How does a protein grip a helical surface where oily side chains lie beside arginines? The first call for close nonpolar packing, while the second need water or a polar partner, and a binder must accommodate both. That is the problem posed by our target, an HPt domain-containing protein from Spirochaetaceae.

The target sequence: MNHYTQRFERFVARFSGHEEVVARMAGLFLQDAPRRLDEIDSGYRERDWERVITAAHSLVNIAGTMQAFEAAEQARKLEAAVRARAYAEIPQLSSCLQSDLQQALQVVHSYSEASV

The starting nanobody: QVQLQESGGGSVQAGGSLRLSCVASGSISSINLMDWYRQAPGKQRELVAGISSSGNIEYGDFVKGRFTISRDNAKNTVYLQMDSLKPEDTAVYYCAAFISTRSGTITAYWGHGTQVTVSS

Here is the predicted structure of the unmutated complex.
Amino acid sequence: MNHYTQRFERFVARFSGHEEVVARMAGLFLQDAPRRLDEIDSGYRERDWERVITAAHSLVNIAGTMQAFEAAEQARKLEAAVRARAYAEIPQLSSCLQSDLQQALQVVHSYSEASV
Amino acid sequence: QVQLQESGGGSVQAGGSLRLSCVASGSISSINLMDWYRQAPGKQRELVAGISSSGNIEYGDFVKGRFTISRDNAKNTVYLQMDSLKPEDTAVYYCAAFISTRSGTITAYWGHGTQVTVSS
């Protein structure tokens, strides 16, 4: 059982009567979260730490809104590691973030397909 | 912009009570949900209680009648009355507001959190 799936479904149910707003929120997440992951990856490769920090910070907010708290926490740790110049930690933190965020993306994607 | 200010956290003995408050200020006309979440070290953040703009209330399964959420719309304040506190309730408690934006999406605003510590 996926803990995020249950959390997300309960969260969505609390917007009963406002399904259009949830659909827009889900669409934004599906569009923006992968882009921020790409920005983290390219920023790390290019040693553009400001771009990594900005993208990670954005993911904290995006994932938190979607109840993807595990992904949000990994993004927060990644941002903190870059600010602390703990660059050796970044590959593992990025991998954990990608894994957590991908799980959330699949759940939200399935929700969006079922709602059409 | 919306700002959230929590208050009321602290330390109590098991079986005690605390009352948390969260005041929302700023551009607050479209708040859909006001929630309390908590996160203990090493644990996932979890919903404690939430109240919608229409007054619908939800509690996390672990609450089991021990906590009560209420809202004062005139003050844009949400309260969490916590009774029969247990050591496992020790966590940082966060207020969150979920607000419709002009772009037609929902954005979350989070408070900084307030520590609740329950001793045996």

Numbering runs sequentially along each chain, without antibody conventions. Every structure and effect here is computed, by comparing predicted interfaces, and nothing is measured. Each variant is built on and judged against the current lead, initially the starting design.

Does I106T weaken or strengthen binding to the target?

Prediction: it weakens it. I106, in the binder's CDR3 loop, rests against the target's F15, V21 and M25. With threonine there is no reliable pose, perhaps because a smaller, more polar side chain covers this oily patch less well here.

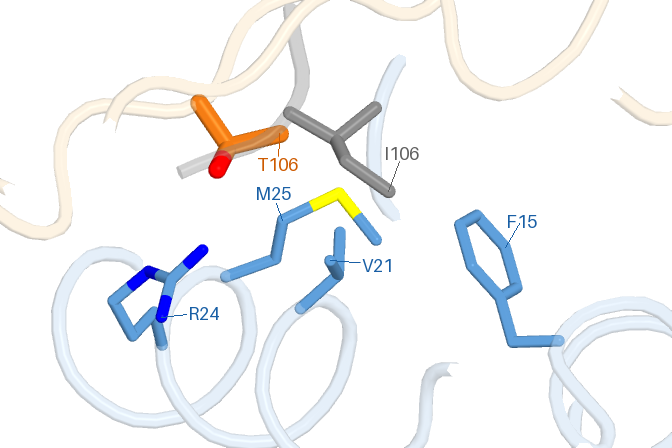
I106T near target F15, V21 and M25, with the old side chain gray, the new one orange and target residues blue. In every panel, a dashed line is a polar contact in that particular model; the text counts only contacts that most of the models share.

Is binding preserved in the A108V variant?

Prediction: no, it is greatly reduced. A108 in CDR3 lies against target T65 and hydrogen-bonds to it through its backbone. The variant cannot be placed confidently; valine's branches may crowd that close approach.

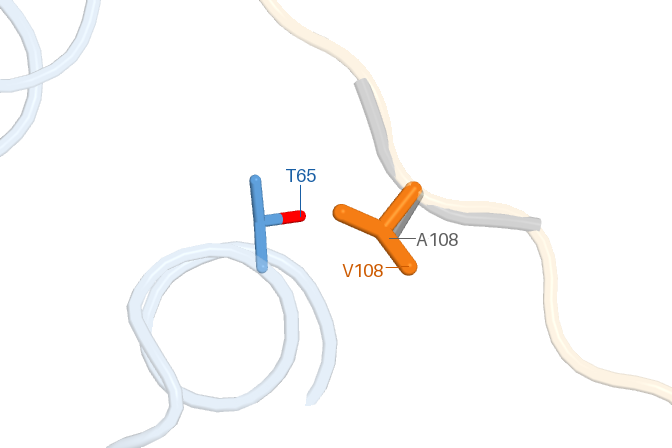
A108V, laid onto the earlier pose, beside target T65.

Should I51E/S100F/I106T/A108N go forward for affinity maturation?

Prediction: no, it seems to undermine binding badly. Binder I51 in CDR2 only grazes target R14, and S100 in CDR3 has no lasting contact. Disturbing both I106 and A108 may explain why no dependable pose emerges, but blame cannot be apportioned.

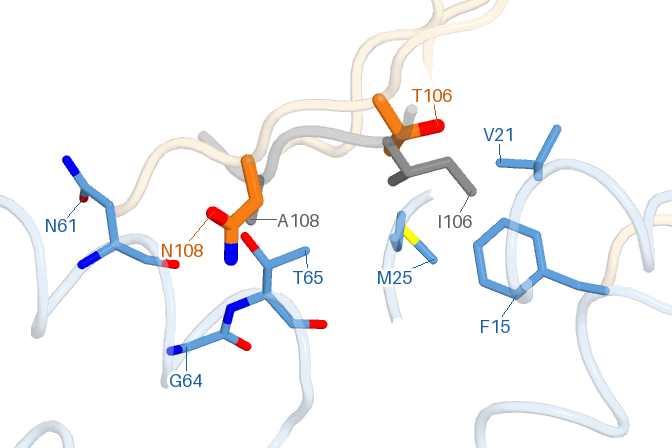
I106T and A108N near target F15, V21, M25 and T65.

Does T105E/I106M weaken or strengthen binding?

Prediction: it weakens it, leaving the pose uncertain. Binder T105 leans on target L28, an unpromising neighbor for a charge, while flexible methionine may fit the oily patch differently from isoleucine. Either could be responsible.

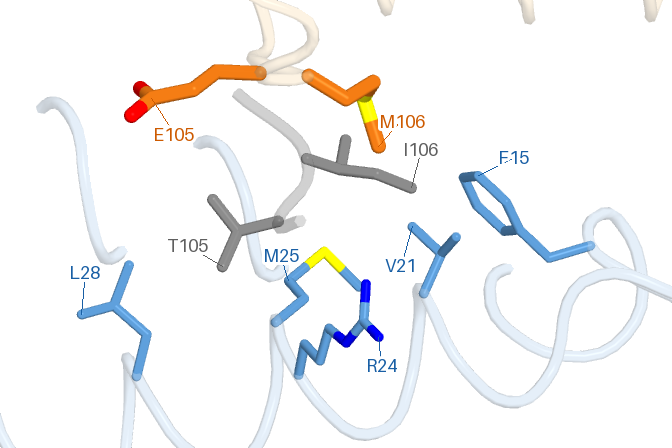
T105E/I106M, laid onto the earlier pose, near target F15, V21, M25 and L28.

Does binding survive L33F?

Prediction: it drops sharply. L33 in CDR1 nestles against target R14 and F15. Phenylalanine is also hydrophobic, yet gives no trustworthy pose, suggesting that shape matters as well as oiliness.

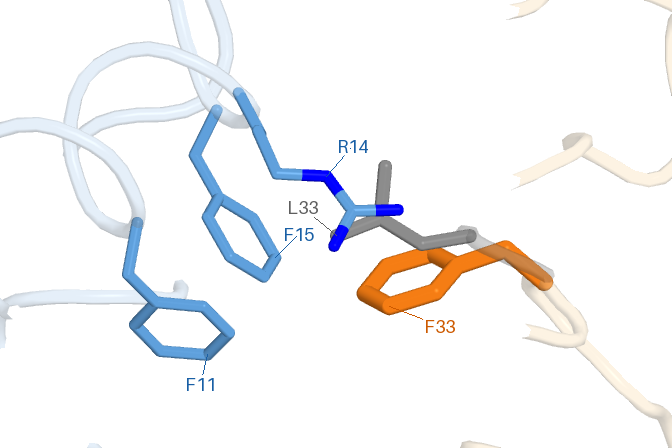
L33F beside target F11, R14 and F15.

Is L33T/I106L worth taking into affinity maturation?

Prediction: no, binding appears far weaker. Both original binder residues touch target F15; one becomes smaller and polar, and the other moves its branch. With no settled pose, their effects cannot be separated.

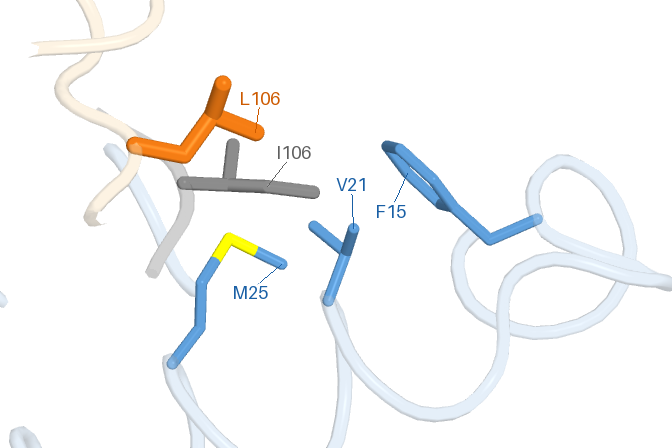
I106L near target F15, V21 and M25.

Does L33T/Y59F/S100G/T107M loosen or tighten binding?

Prediction: it loosens it greatly, and the placement is again unreliable. Binder Y59 in CDR2 and S100 have no consistent contacts, and T107 in CDR3 merely brushes target T65. Losing L33's packing is the likeliest cause, though it is not isolated.

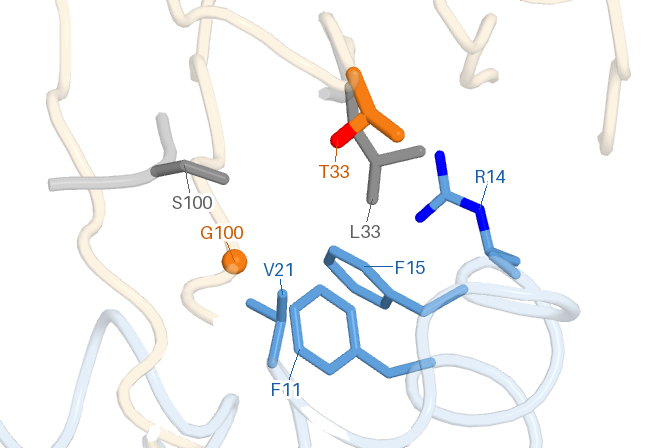
L33T and S100G, laid onto the earlier pose, near target F11, R14, F15 and V21.

Is binding preserved with N32D?

Prediction: preserved and improved. N32 in CDR1 touches target F15, whereas the similarly sized, negative aspartate holds no steady contact in this model. The contacts do not explain the gain. N32D becomes the current lead.

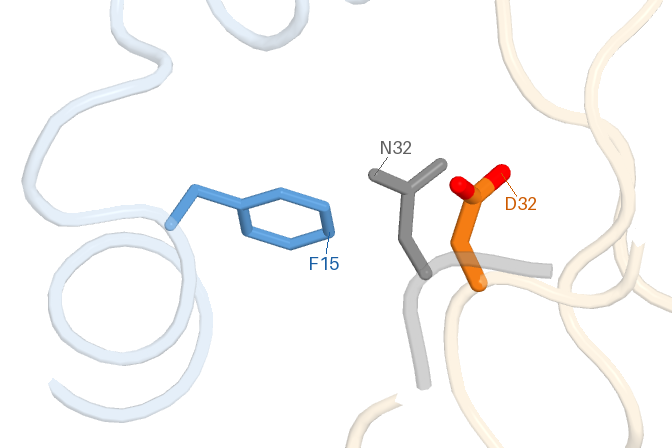
N32D beside target F15.

Should F98W/G104N go into the maturation round?

Prediction: yes, it seems to boost binding. In CDR3, F98 packs against target F11 and T65. Tryptophan keeps F11 and adds a hydrogen bond to T65's backbone, plausibly through the ring NH that phenylalanine lacks. Binder L33 also reaches F11. Meanwhile, G104's backbone bond to target R24 gives way to a glancing touch, and binder T105 eases off L28. Credit belongs to the pair, and both swaps are kept.

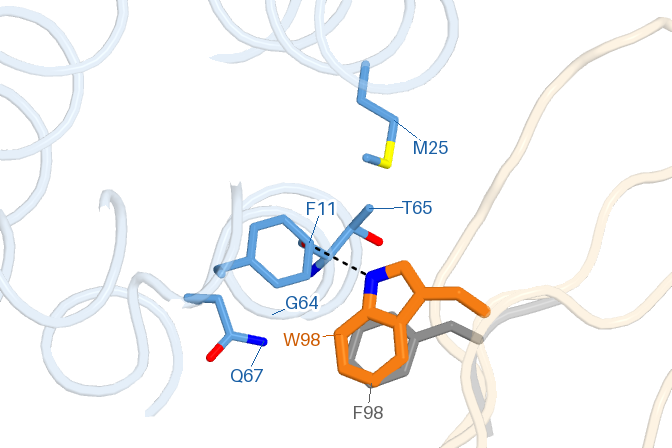
F98W near target F11, T65 and Q67.

Does D32R/G50V/N104R/I106L weaken or strengthen binding?

Prediction: it weakens it. Binder R32 loses the F15 contact that D32 shows in the current lead, and V50 in CDR2, like glycine, scarcely meets target R14. R104 packs and backbone-bonds to target R24 but brings positive charges together. L106 trades M25 for F15. Although binder Y37 gains a hydrogen bond to R14 and Q44 one to target H3, L33 slips off F11 and F15, and E58 stops packing on R14. Repulsion and lost packing may outweigh the additions.

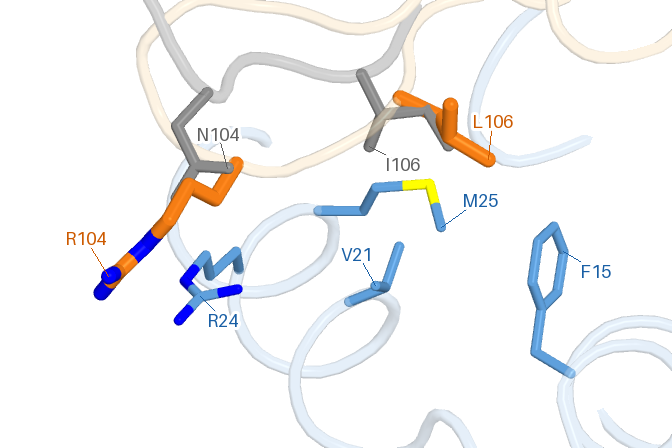
N104R and I106L near target F15, V21, R24 and M25.

Does binding hold up with W98Q?

Prediction: no, it falls steeply, and the pose becomes doubtful. Glutamine can donate a hydrogen bond too, but has no ring to lay against target F11. Aromatic bulk therefore seems important at binder position 98.

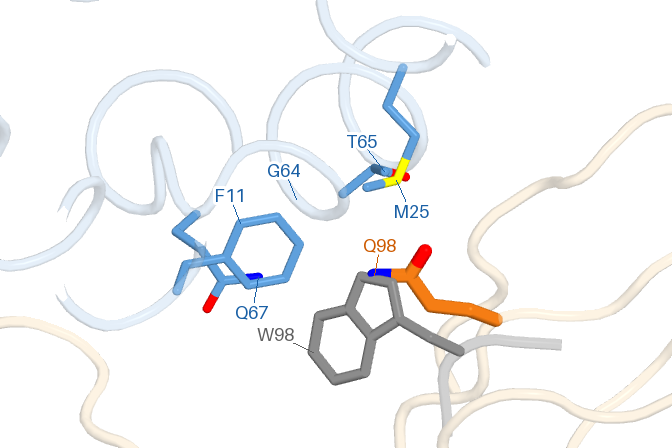
W98Q near target F11, T65 and Q67.

Does L33I/E58F/T105V/I106L merit a place in affinity maturation?

Prediction: no, it seems very damaging to binding. Binder I33 keeps leucine's partners, and V105 gains packing on target R24 and L28, but L106 loses M25. In CDR2, F58 still lies against target R14 but cannot form glutamate's salt bridge, and framework D61 loses its bridge to target R10. Added hydrophobicity probably cannot repay the lost charge pairing.

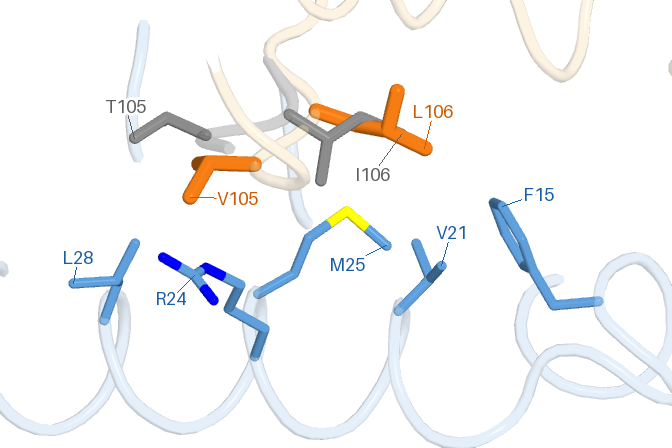
T105V and I106L near target V21, R24, M25 and L28.

Does D35W weaken or strengthen binding?

Prediction: it weakens it severely. D35 in CDR1 forms a salt bridge with target R14. Tryptophan removes the charge and adds bulk, either of which could explain the lack of a credible pose.

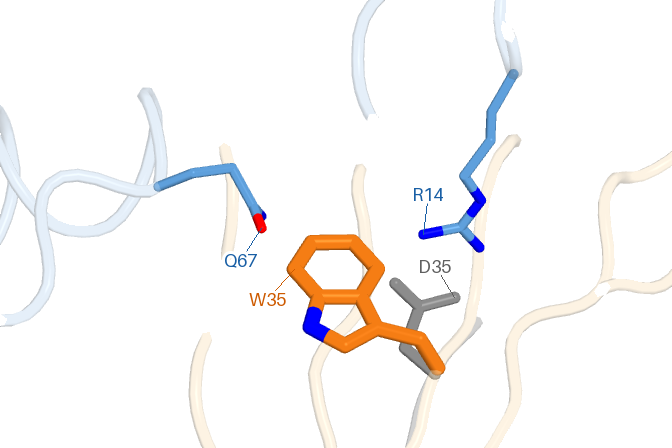
D35W, laid onto the earlier pose, near target R14 and Q67.

Is binding maintained with I51F?

Prediction: maintained and improved. Both side chains only skim target R14, so contacts offer no explanation; the ring might instead support CDR2's shape. I51F joins the current lead.

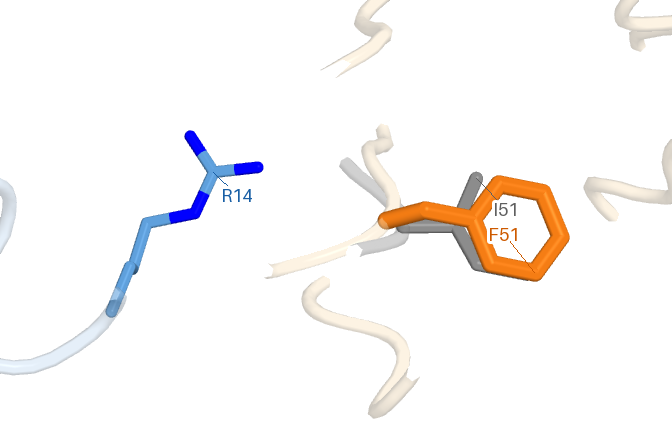
I51F near target R14.

Should G50D advance to affinity maturation?

Prediction: no, it seems to undermine binding heavily. Where glycine hardly touches target R14, aspartate packs and forms a salt bridge. Binder D32 regains F15, but framework R45 leaves target F69. Binder D35 and E58 already pair with R14 in the current lead, so another acid may crowd them and be costly to strip of water.

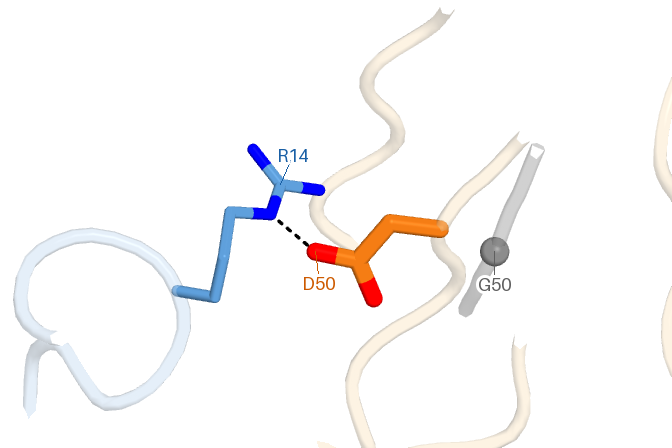
G50D beside target R14.

Does F51I/S53A loosen or tighten binding?

Prediction: it loosens it. In CDR2, alanine loses S53's faint contacts with target R14, F15 and H18, while position 51 still just grazes R14. Undoing the favorable I51F could suffice, so serine's contribution remains unclear.

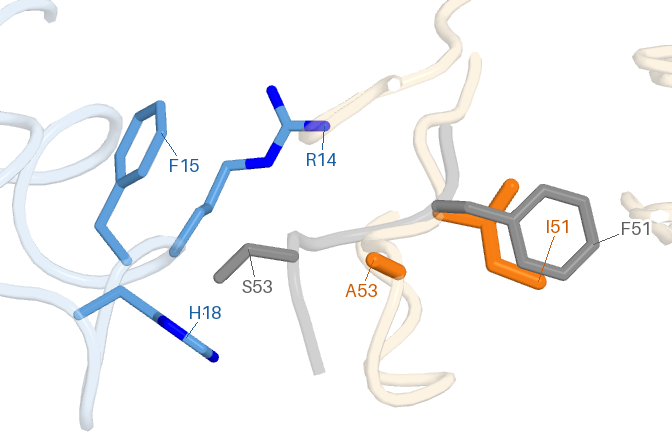
F51I/S53A near target R14, F15 and H18.

Is binding preserved in I57T/S100T/N104G/I106T?

Prediction: preserved and improved. Binder positions 57, in CDR2, and 100 have no steady target contact before or after, and restoring G104 drops a faint touch on target R24. T106 keeps isoleucine's packing on V21 and M25, while binder D32 settles against F15. I106T alone hurts the starting design, so its effect may depend on its surroundings, or its companions may offset it. All four swaps are kept.

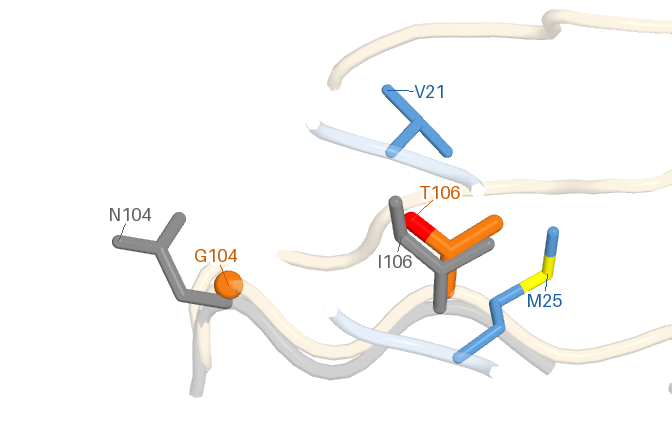
N104G and I106T near target V21 and M25.

This variant is the best overall. It carries N32D/I51F/I57T/F98W/S100T/I106T, has a confidently modelled interface, and is predicted to bind far better than the start.

Its sequence: QVQLQESGGGSVQAGGSLRLSCVASGSISSIDLMDWYRQAPGKQRELVAGFSSSGNTEYGDFVKGRFTISRDNAKNTVYLQMDSLKPEDTAVYYCAAWITTRSGTTTAYWGHGTQVTVSS

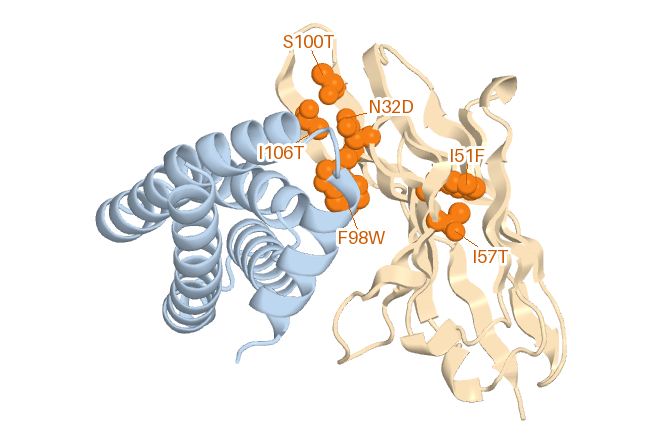
The final complex, with target pale blue, binder pale orange and side chains that differ from the start as orange spheres.

So what does this target want? The predictions favor an aromatic ring at binder position 98 against target F11, with tryptophan also bonding to T65's backbone. They favor leucine at 33 against F11, R14 and F15, a small alanine at 108 beside T65, and a compact branched residue at 106 over V21 and M25, with threonine tolerated in the final setting. Binder acids D35, E58 and D61 answer the target's R14 and R10, with E58 bridging to R10 in the final model. Framework Y37, R45 and W110 cover target F69, though no swap tests them. Aspartate at 32 and phenylalanine at 51 are favored for reasons the contacts leave open.

The predictions argue against extra bulk at 33 or 108, losing the ring at 98, replacing the arginines' acidic partners with aromatics, and adding another acid at 50. A new contact, even a salt bridge, need not make a better interface.